The target is a peptidase inhibitor family I36 protein from Kibdelosporangium aridum, or possibly one domain of it.

Target sequence: MAALGTAAVIFTGTAAAADADTAGRASGGVNPRTGGILADYNGRIIDLSQGWAGATVCMEQDDASVRCYDDVAEYRAAEKVSGLDSQPGTLDLSDCKDGYFCIWDNMGWVGYLHGWRAPGNKELADYGLRDRANGVANKRDKEGRLVDFRTFMRDPVLKVPAGHGDPDLGSRDDYPGGGHWRDKADKVELD

The binder is a 124-residue nanobody that starts as: QVQLVESGGGLVQAGGSLRLSCAASRRLDSFIFVAWFRQAPGKEREFVAKIRWGNGDTTYGDSVKGRFTISRDNAEYLVYLQMDSLKPEDTAVYYCAATWNFYATTKEEDYDYWGQGTQVTVSS

Folding the sequences together gives this model.
């Protein structure tokens, strides 16, 4: 009777398999428990709606996967980002690649960066970015829009034409009813 | 909204020099391009010069190349137009313009924000 190798597999590896909600799921997919977007970060899958686990840049890939990076230097090296406006160690407008719509969580093209390539609706809560948009750039060739969800009122919309951006949504005065667009957006719509 | 203000215009004799400045209610380094245009009496508005703030790249209209210099001041967040070897045909209202359009060219419709203009008069 062959000794069952199962005795040698006695549960020592189950904790290492990490039965987290994200185990075995593909980057770019949706976590069915949270609705959050799954991203590839340092060899593991994270749920962006639950926090970025120390990542500061997350970019949609051509195959619809999402890849996250520790910092801007790692991102620039891996995705071959070279911009005329780039500064060492600090995000800027050139970090939004051609063909992308990008959001920064701080004014001046800095902070946490997420970029989208594909059209469609992006619920910012699913990316962990709800109420955090402070810089925006649209390097796609079609209009993008920031949408703020309001109860019992028309949802405000900020149009971001192709080839346009704004480094400081807090300086805008075109939010309905007064105020500014800093930290307002709940959704991005990409044509 | 963003407001741009030009200064430094005036009357000067042909061959002379003037320096125009542009300031904004919002720091100019927040824009992708800042440009100067001008409009002479009875003529359409004409591109003069532009600068890409981030890297300092400049473009000039053919009529001013070699005589005018656009520059930025990173410490004061201003844009200048140094005008040398002035001619009577340079007489115009000079406008500062700014945009967040990454693909702005020399066309006025590519610019989102405009100042009220400053008069430059070059006497013979």
């Amino acid at each position: 009777m062959a000794a069952l190798g199962t005795a040698a597999v006695i549960f020592t590896g189950t904790a290492a398999a990490a039965d987290a909600d994200t185990a075995g799921r593909a980057s770019g997919g949706v976590n069915p428990r949270t609705g959050g977007i799954l991203a590839d970060y340092n060899g593991r899958i994270i749920d962006l709606s639950q926090g970025w686990a120390g990542a500061t840049v997350c970019m949609e890939q051509d195959d619809a996967s999402v890849r996250c990076y520790d910092d801007v230097a790692e991102y620039r090296a891996a995705e071959k980002v070279s911009g005329l406006d780039s500064q060492p160690g600090t995000l800027d407008l050139s970090d939004c690649k051609d063909g992308y719509f990008c959001i920064w969580d701080n004014m001046g093209w800095v902070g946490y960066l997420h970029g989208w390539r594909a059209p469609g609706n992006k619920e910012l809560a699913d990316y962990g970015l709800r109420d955090r948009a402070n810089g925006v750039a649209n390097k796609r060739d079609k209009e993008g829009r920031l949408v703020d969800f309001r109860t019992f009122m028309r949802d405000p919309v900020l149009k971001v034409p192709a080839g346009h951006g704004d480094p400081d949504l807090g300086s805008r005065d075109d939010y309905p009813g007064g105020g500014h667009w800093r930290d307002k957006a709940d959704k991005v719509e990409l044509d | 909204q963003v407001q741009l203000v030009e200064s430094g215009g005036g009357l000067v004799q042909a061959g002379g020099s003037l320096r125009l400045s542009c300031a904004a209610s919002r720091r100019l380094d927040s824009f992708i391009f800042v440009a100067w245009f001008r409009q002479a009496p009875g003529k359409e508005r004409e591109f003069v010069a532009k600068i890409r703030w981030g890297n300092g790249d400049t473009t000039y209209g053919d009529s001013v190349k070699g005589r005018f210099t656009i520059s930025r001041d990173n410490a004061e967040y201003l844009v200048y137009l140094q005008m040398d070897s002035l001619k009577p045909e340079d007489t115009a209202v000079y406008y500062c313009a700014a945009t967040w359009n990454f693909y702005a060219t020399t066309k006025e419709e590519d610019y989102d924000y405009w100042g009220q203009g400053t008069q430059v008069t070059v006497s013979s």

The target site includes a strand running from G163 to D166, helical residues L93 and S171, and loops bearing D85, D92, D98, W109, K139, P167, D168 and R172. Numbering is sequential along each chain, without an antibody scheme.

Every structure and effect on binding here is a computed prediction, and none is measured. Each variant makes replacements in the incumbent, the best binder so far, and is compared with it. The first incumbent is the starting design, which has no reliable predicted position on the target.

Q: Is S30E+N101D positive, negative or null for affinity?

A: Negative, by prediction. Acids enter CDR1 and CDR3, but the binder still cannot be placed reliably, so contacts cannot explain the loss.

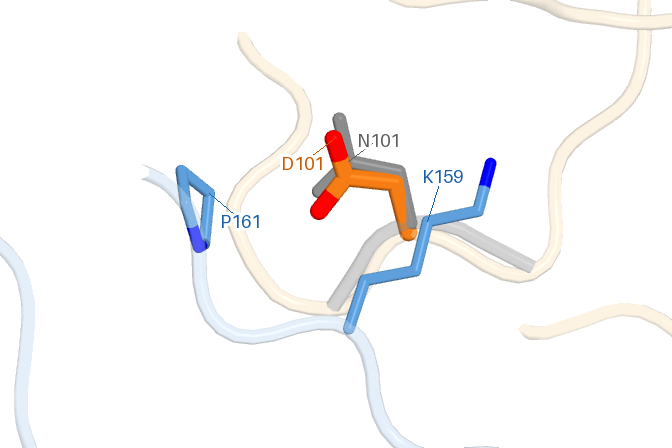
N101D near target K159 and P161, with the old binder laid onto the new pose, the old side chain gray, the new orange and target residues blue. Each close-up shows one of several predicted models, with close polar atoms joined by dashes; some don't hold up in repeat predictions, and the text doesn't count them.

Q: Is I32L+Y103F favourable or unfavourable for binding?

A: Unfavourable, as modelled. A side-chain branch moves in CDR1 and a CDR3 ring loses its hydroxyl, with no settled pose resulting.

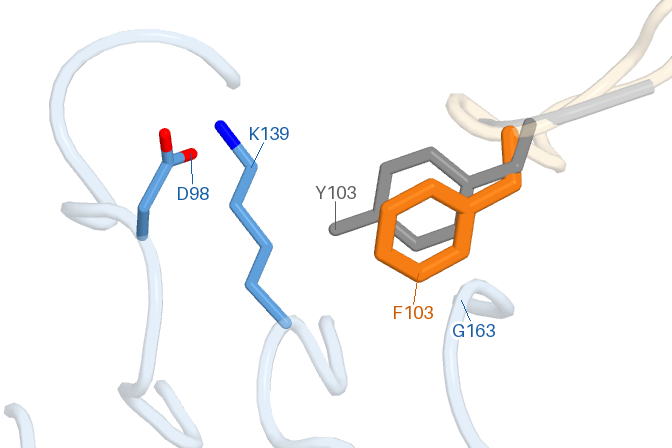
Y103F with target D98, K139 and G163.

Q: With R26Q+N55Q, does the binder become less sticky toward the target?

A: Yes, it is predicted to be less sticky. CDR1 loses a positive charge and a CDR2 amide lengthens, while placement remains uncertain.

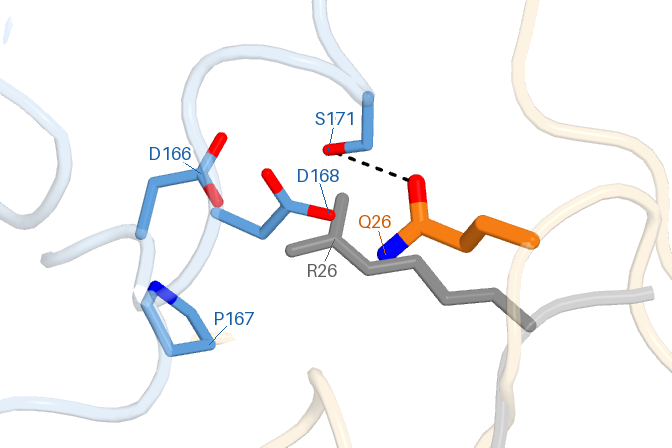
R26Q with target D166, P167, D168 and S171.

Q: Does W100H+F102H make a better, worse or equivalent binder?

A: A worse predicted binder. Two hydrophobic CDR3 rings become smaller and more polar. No trustworthy interface emerges, and their separate effects are unknown.

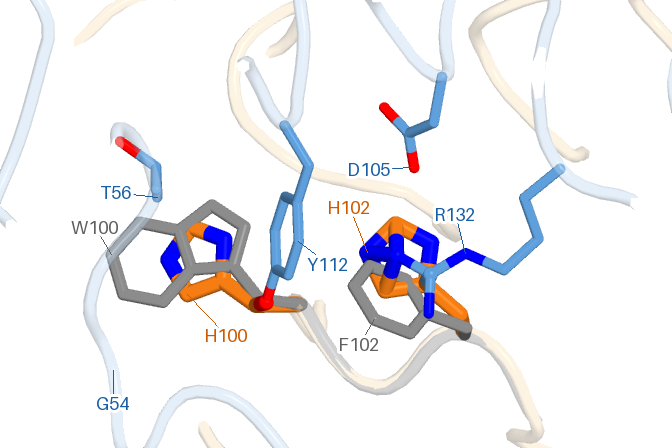
W100H+F102H with target G54, T56, D105, Y112 and R132, the old binder laid onto the new pose.

Q: How does R26W+D112L rate for affinity?

A: Negative, the prediction suggests. Exchanging charges in CDR1 and CDR3 for hydrophobic side chains offers more surface to bury, but yields no definite docking.

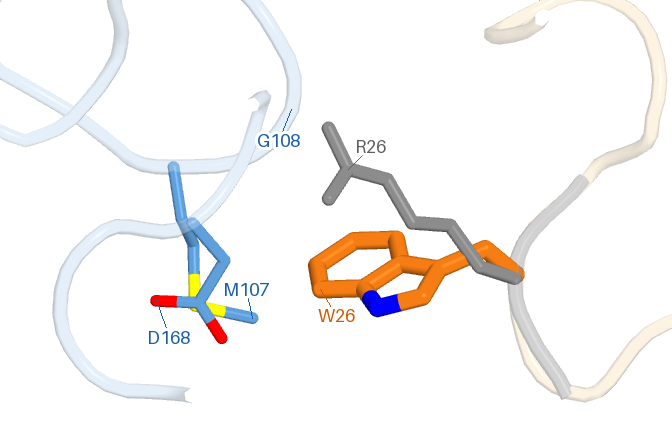
R26W with target M107, G108 and D168, the old binder laid onto the new pose.

Q: Is S30E+F102W+Y103W favourable or unfavourable?

A: Unfavourable for predicted binding. An acid in CDR1 and bulkier rings in CDR3 leave the pose unresolved.

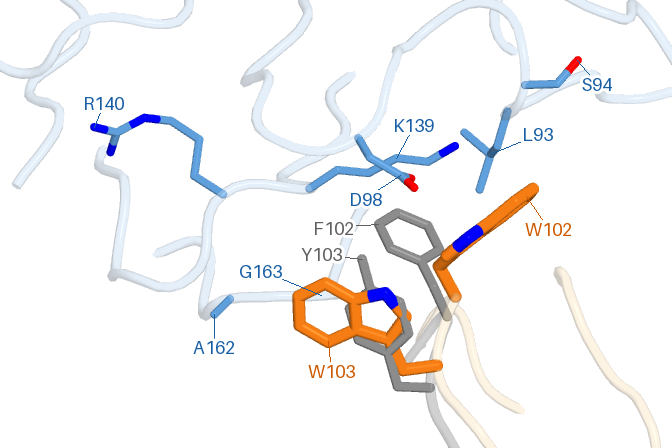
F102W+Y103W with target L93, D98, K139 and G163.

Q: Does R52K+D57Y make the binder less sticky?

A: Yes, as computed. CDR2 keeps a positive charge and trades an acid for an aromatic ring, without dependable contacts to interpret.

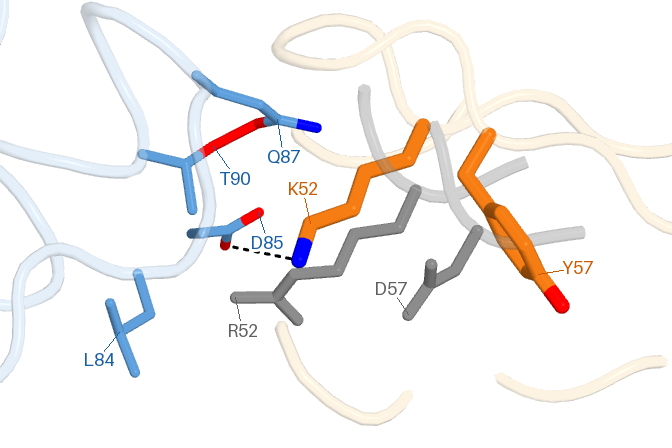
R52K+D57Y with target L84, D85, Q87 and T90.

Q: Is the R26S+Y103N variant better, worse or equivalent?

A: Worse, by prediction. Large side chains in CDR1 and CDR3 become small and polar, and the binding mode stays unclear.

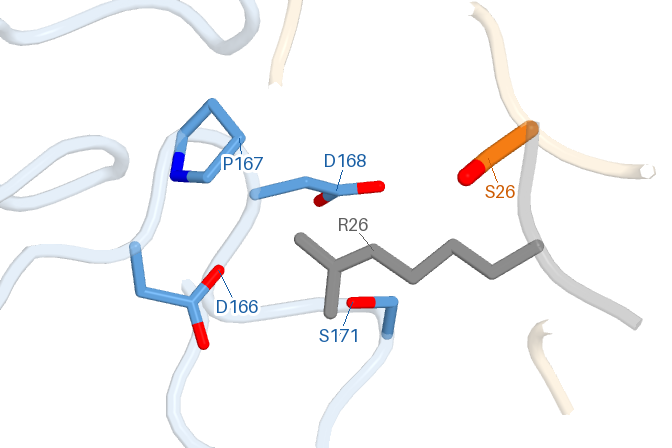
R26S with target D166, P167, D168 and S171.

Q: Is R26L+G54Y positive, negative or null for affinity?

A: Negative, as modelled. CDR1 exchanges a charge for a hydrophobe and a flexible CDR2 glycine gains a ring. The pose is still doubtful, and the starting design remains the incumbent.

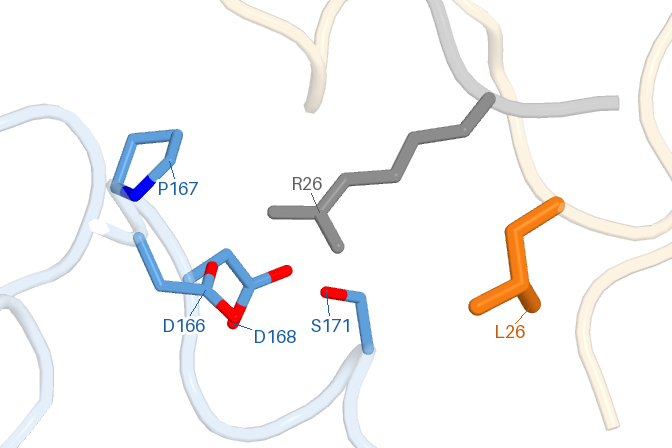
R26L with target D166, P167, D168 and S171.

Q: Is S30T+I32V favourable or unfavourable for binding?

A: Favourable, by prediction, and both CDR1 replacements carry forward. A credible pose appears, with binder T30 grazing target P167 and D168, and binder V32 grazing target L93 and W109.

Such light contacts hardly explain the gain. Threonine adds a methyl group and valine removes one, so the pair may act through the shape of the loop.

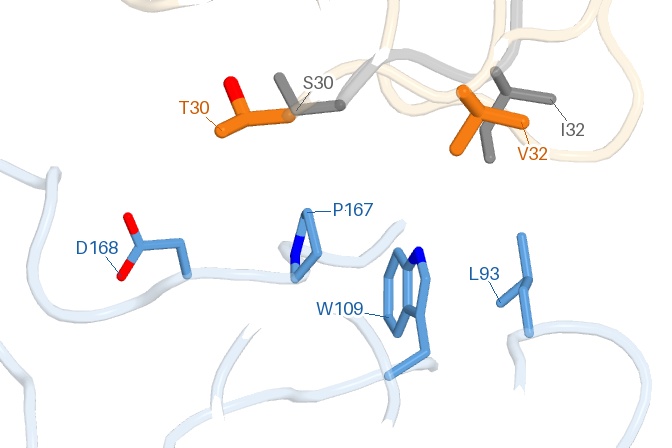
S30T+I32V with target L93, W109, P167 and D168.

Q: With F102V, does the binder become less sticky?

A: Yes, it is predicted to be far less sticky, and the incumbent stays. In CDR3, F102 rests against target L93, A137, K139 and G163 through G165, and makes a backbone-to-backbone hydrogen bond with G163.

With valine, the pose is no longer reliable. In this design, the broad ring probably supplies an anchor that the rest of the interface cannot spare.

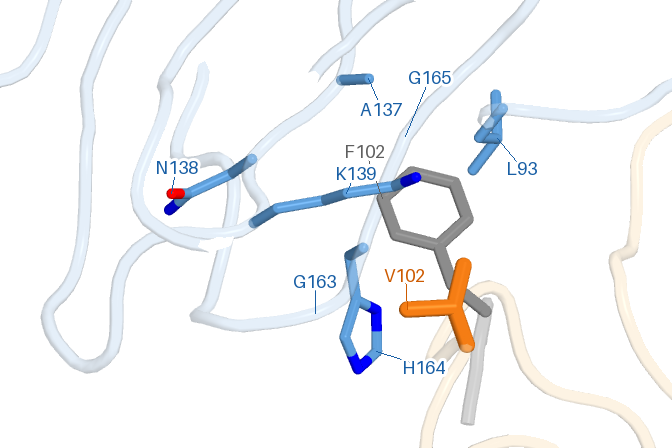
F102V with target L93, A137, K139 and G163 through G165.

Q: Does W100H make a better, worse or equivalent binder?

A: A better predicted binder, which becomes the incumbent. Tryptophan at this CDR3 position lies against target G165 and D166. Histidine retains the D166 packing and hydrogen-bonds to the backbone of G165 through both its side chain and its own backbone.

An exposed strand offers polar backbone groups, and the smaller ring plausibly lets CDR3 pair with them. The same replacement loses alongside F102H in the starting design, so its benefit may depend on its neighbours.

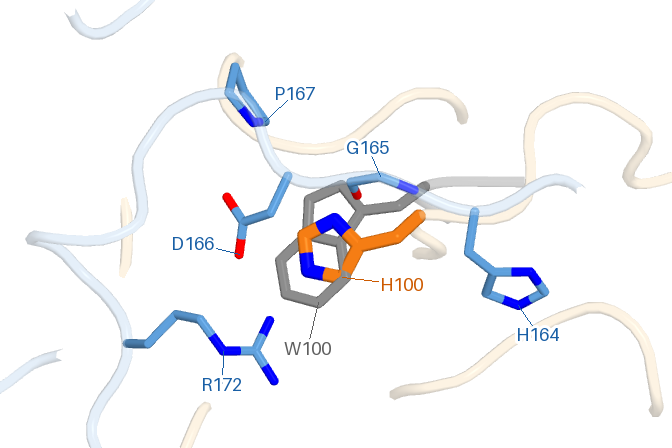
W100H with target H164, G165, D166, P167 and R172.

Q: How does V32I+R52S rate for affinity?

A: Positive, as computed, and both are kept. Restoring isoleucine in CDR1 turns a glancing contact with target W109 into proper packing. In CDR2, R52 only skims target D85, D92 and L93, forming no salt bridge with either acid, while serine just reaches target G89.

Better hydrophobic contact or removal of a poorly engaged charge could account for the gain, and this variant cannot separate them.

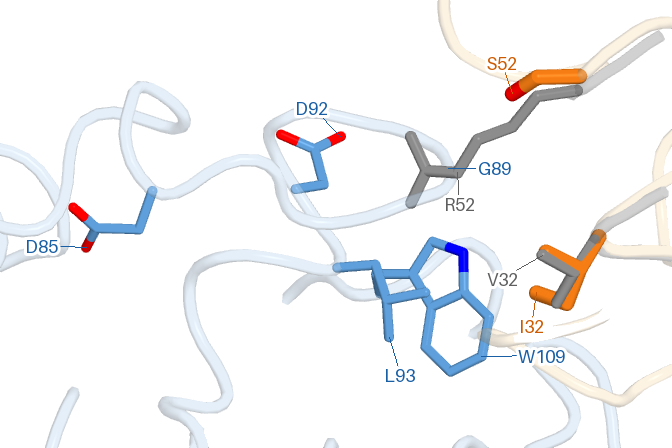
V32I+R52S with target D85, G89, D92, L93 and W109.

Q: Is T30S+S52Y favourable or unfavourable?

A: Unfavourable for predicted binding, so neither is kept. Binder T30 brushes target D166, P167 and D168, and serine is similarly loose against D166, P167 and S171. Binder Y52 gives up serine's faint contact with target G89 and finds no steady partner.

The pose shifts. Binder R26 loses its salt bridge to target D166 and lies against target R172, binder R27 gains a salt bridge to target D168, and binder H100 meets target H164. An unengaged ring and neighbouring positive charges may outweigh the new contacts.

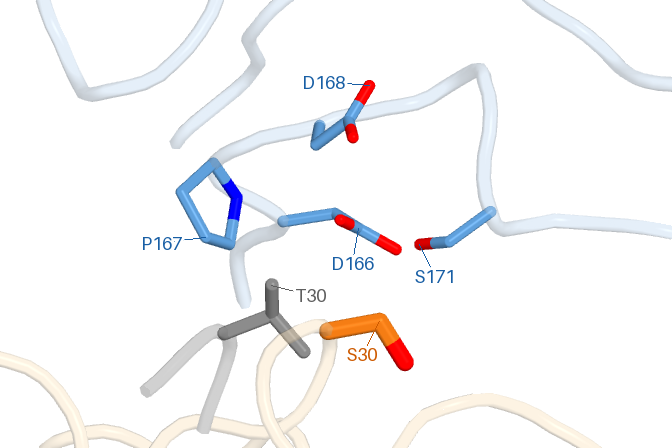
T30S with target D166, P167, D168 and S171.

Q: Does S52Y+F102V make the binder less sticky?

A: No, it is predicted to be stickier and becomes the incumbent. Where serine only grazes target G89, Y52 hydrogen-bonds to target D92 and W109 and packs against D92 and L93. Binder V102 loses the ring's contacts with target A137 and G165, but keeps L93, K139, G163 and H164, along with the backbone bond to G163.

As the pose shifts, binder R26 bonds to the backbone of target S171, binder T30 packs against S171, and binder R27 forms a salt bridge with target D168. Binder Q1 loses its backbone bond to target D173, and target D166 loses its salt bridge with binder R26 and its packing with binder H100.

Each replacement appears earlier in a losing variant. Perhaps the smaller valine allows a pose in which tyrosine engages, while the intervening replacements make phenylalanine less necessary.

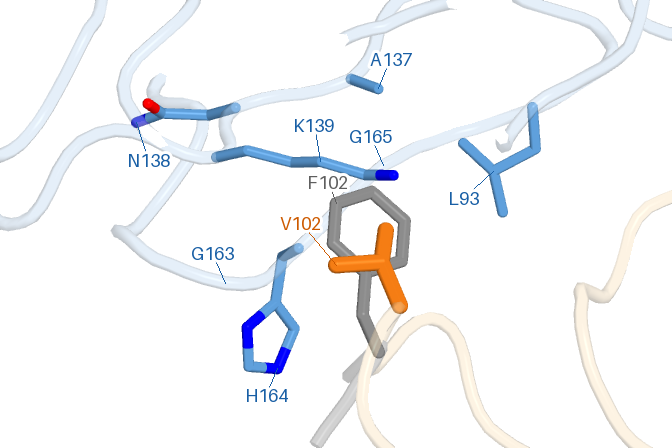
F102V with target L93, A137, K139 and G163 through G165.

Q: Is the T30S+Y103D variant better, worse or equivalent?

A: Worse, as modelled, and the incumbent holds. In CDR3, Y103 hydrogen-bonds to target D98 and lies against D98, K139 and G163, whereas aspartate makes no lasting contact. Binder S30 trades threonine's packing on target S171 for faint contacts with D166, P167 and S171. Binder H100 regains its packing with target D166.

Losing the ring and putting an acid near target D98 seems the likelier cause, though the replacements are not tested apart.

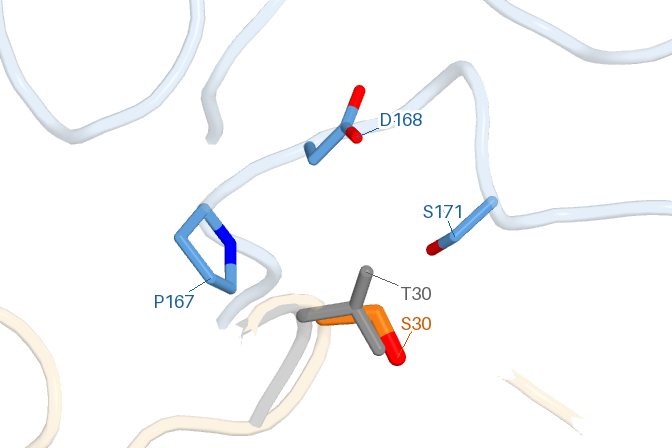
T30S with target P167, D168 and S171.

Q: Is T30S+G54Y+D112E positive, negative or null for affinity?

A: Positive, by prediction, and all three are kept. In CDR2, G54 scarcely meets target D92, but tyrosine settles against target G108, W109 and P167, a surface suited to a flat ring. In CDR3, lengthening D112 to glutamate turns a marginal contact with target H164 into a hydrogen bond.

Binder S30 again loosens the packing on target S171, while binder R26 loses its bond to that residue and binder R27 its salt bridge to target D168. The new contacts presumably outweigh these losses. Since G54Y loses with R26L in the starting design, it may need an established pose to help.

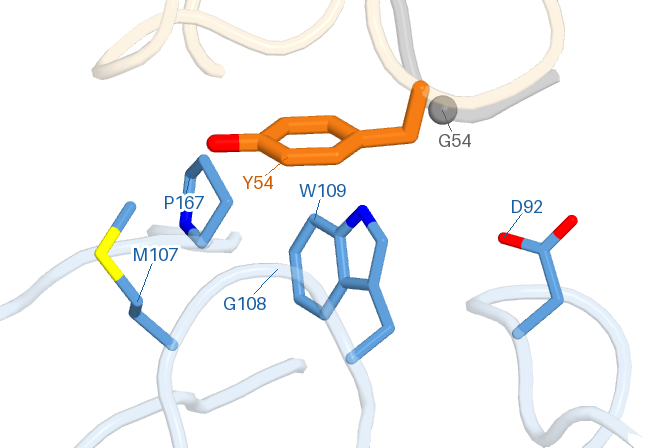
G54Y with target D92, M107, G108, W109 and P167.

This variant is the best overall, with a confident modelled interface and far better predicted binding than the start. Its net replacements are R52Y+G54Y+W100H+F102V+D112E.

Final sequence: QVQLVESGGGLVQAGGSLRLSCAASRRLDSFIFVAWFRQAPGKEREFVAKIYWYNGDTTYGDSVKGRFTISRDNAEYLVYLQMDSLKPEDTAVYYCAATHNVYATTKEEDYEYWGQGTQVTVSS

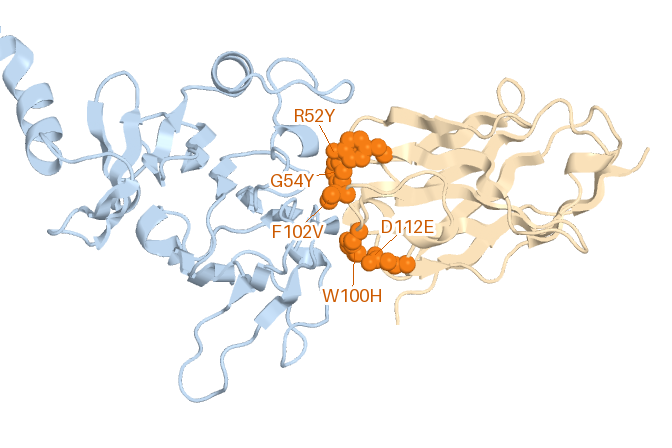
The whole final complex, with the target pale blue, the binder pale orange and side chains that differ from the start as orange spheres.

The predictions favour a binder whose CDR3 follows the target strand from G163 to G165. That means a compact hydrogen-bonding ring at binder position 100, a hydrophobe at 102 against target L93, and tyrosine at 103 reaching target D98. Binder N101 and the longer acid E112 meet target H164. Around target W109, they favour isoleucine at binder position 32 and tyrosines at 52 and 54, with Y52 also bonding to target D92, although these replacements all arrive in combinations.

They disfavour shrinking binder position 102 without support elsewhere, and every variant placing an acid at binder position 30, 101 or 103 fares worse, always alongside other replacements. Despite the site's many acids, salt bridges appear dispensable: the predictions lean toward backbone pairing, fitted hydrophobic packing and well-placed hydrogen bonds.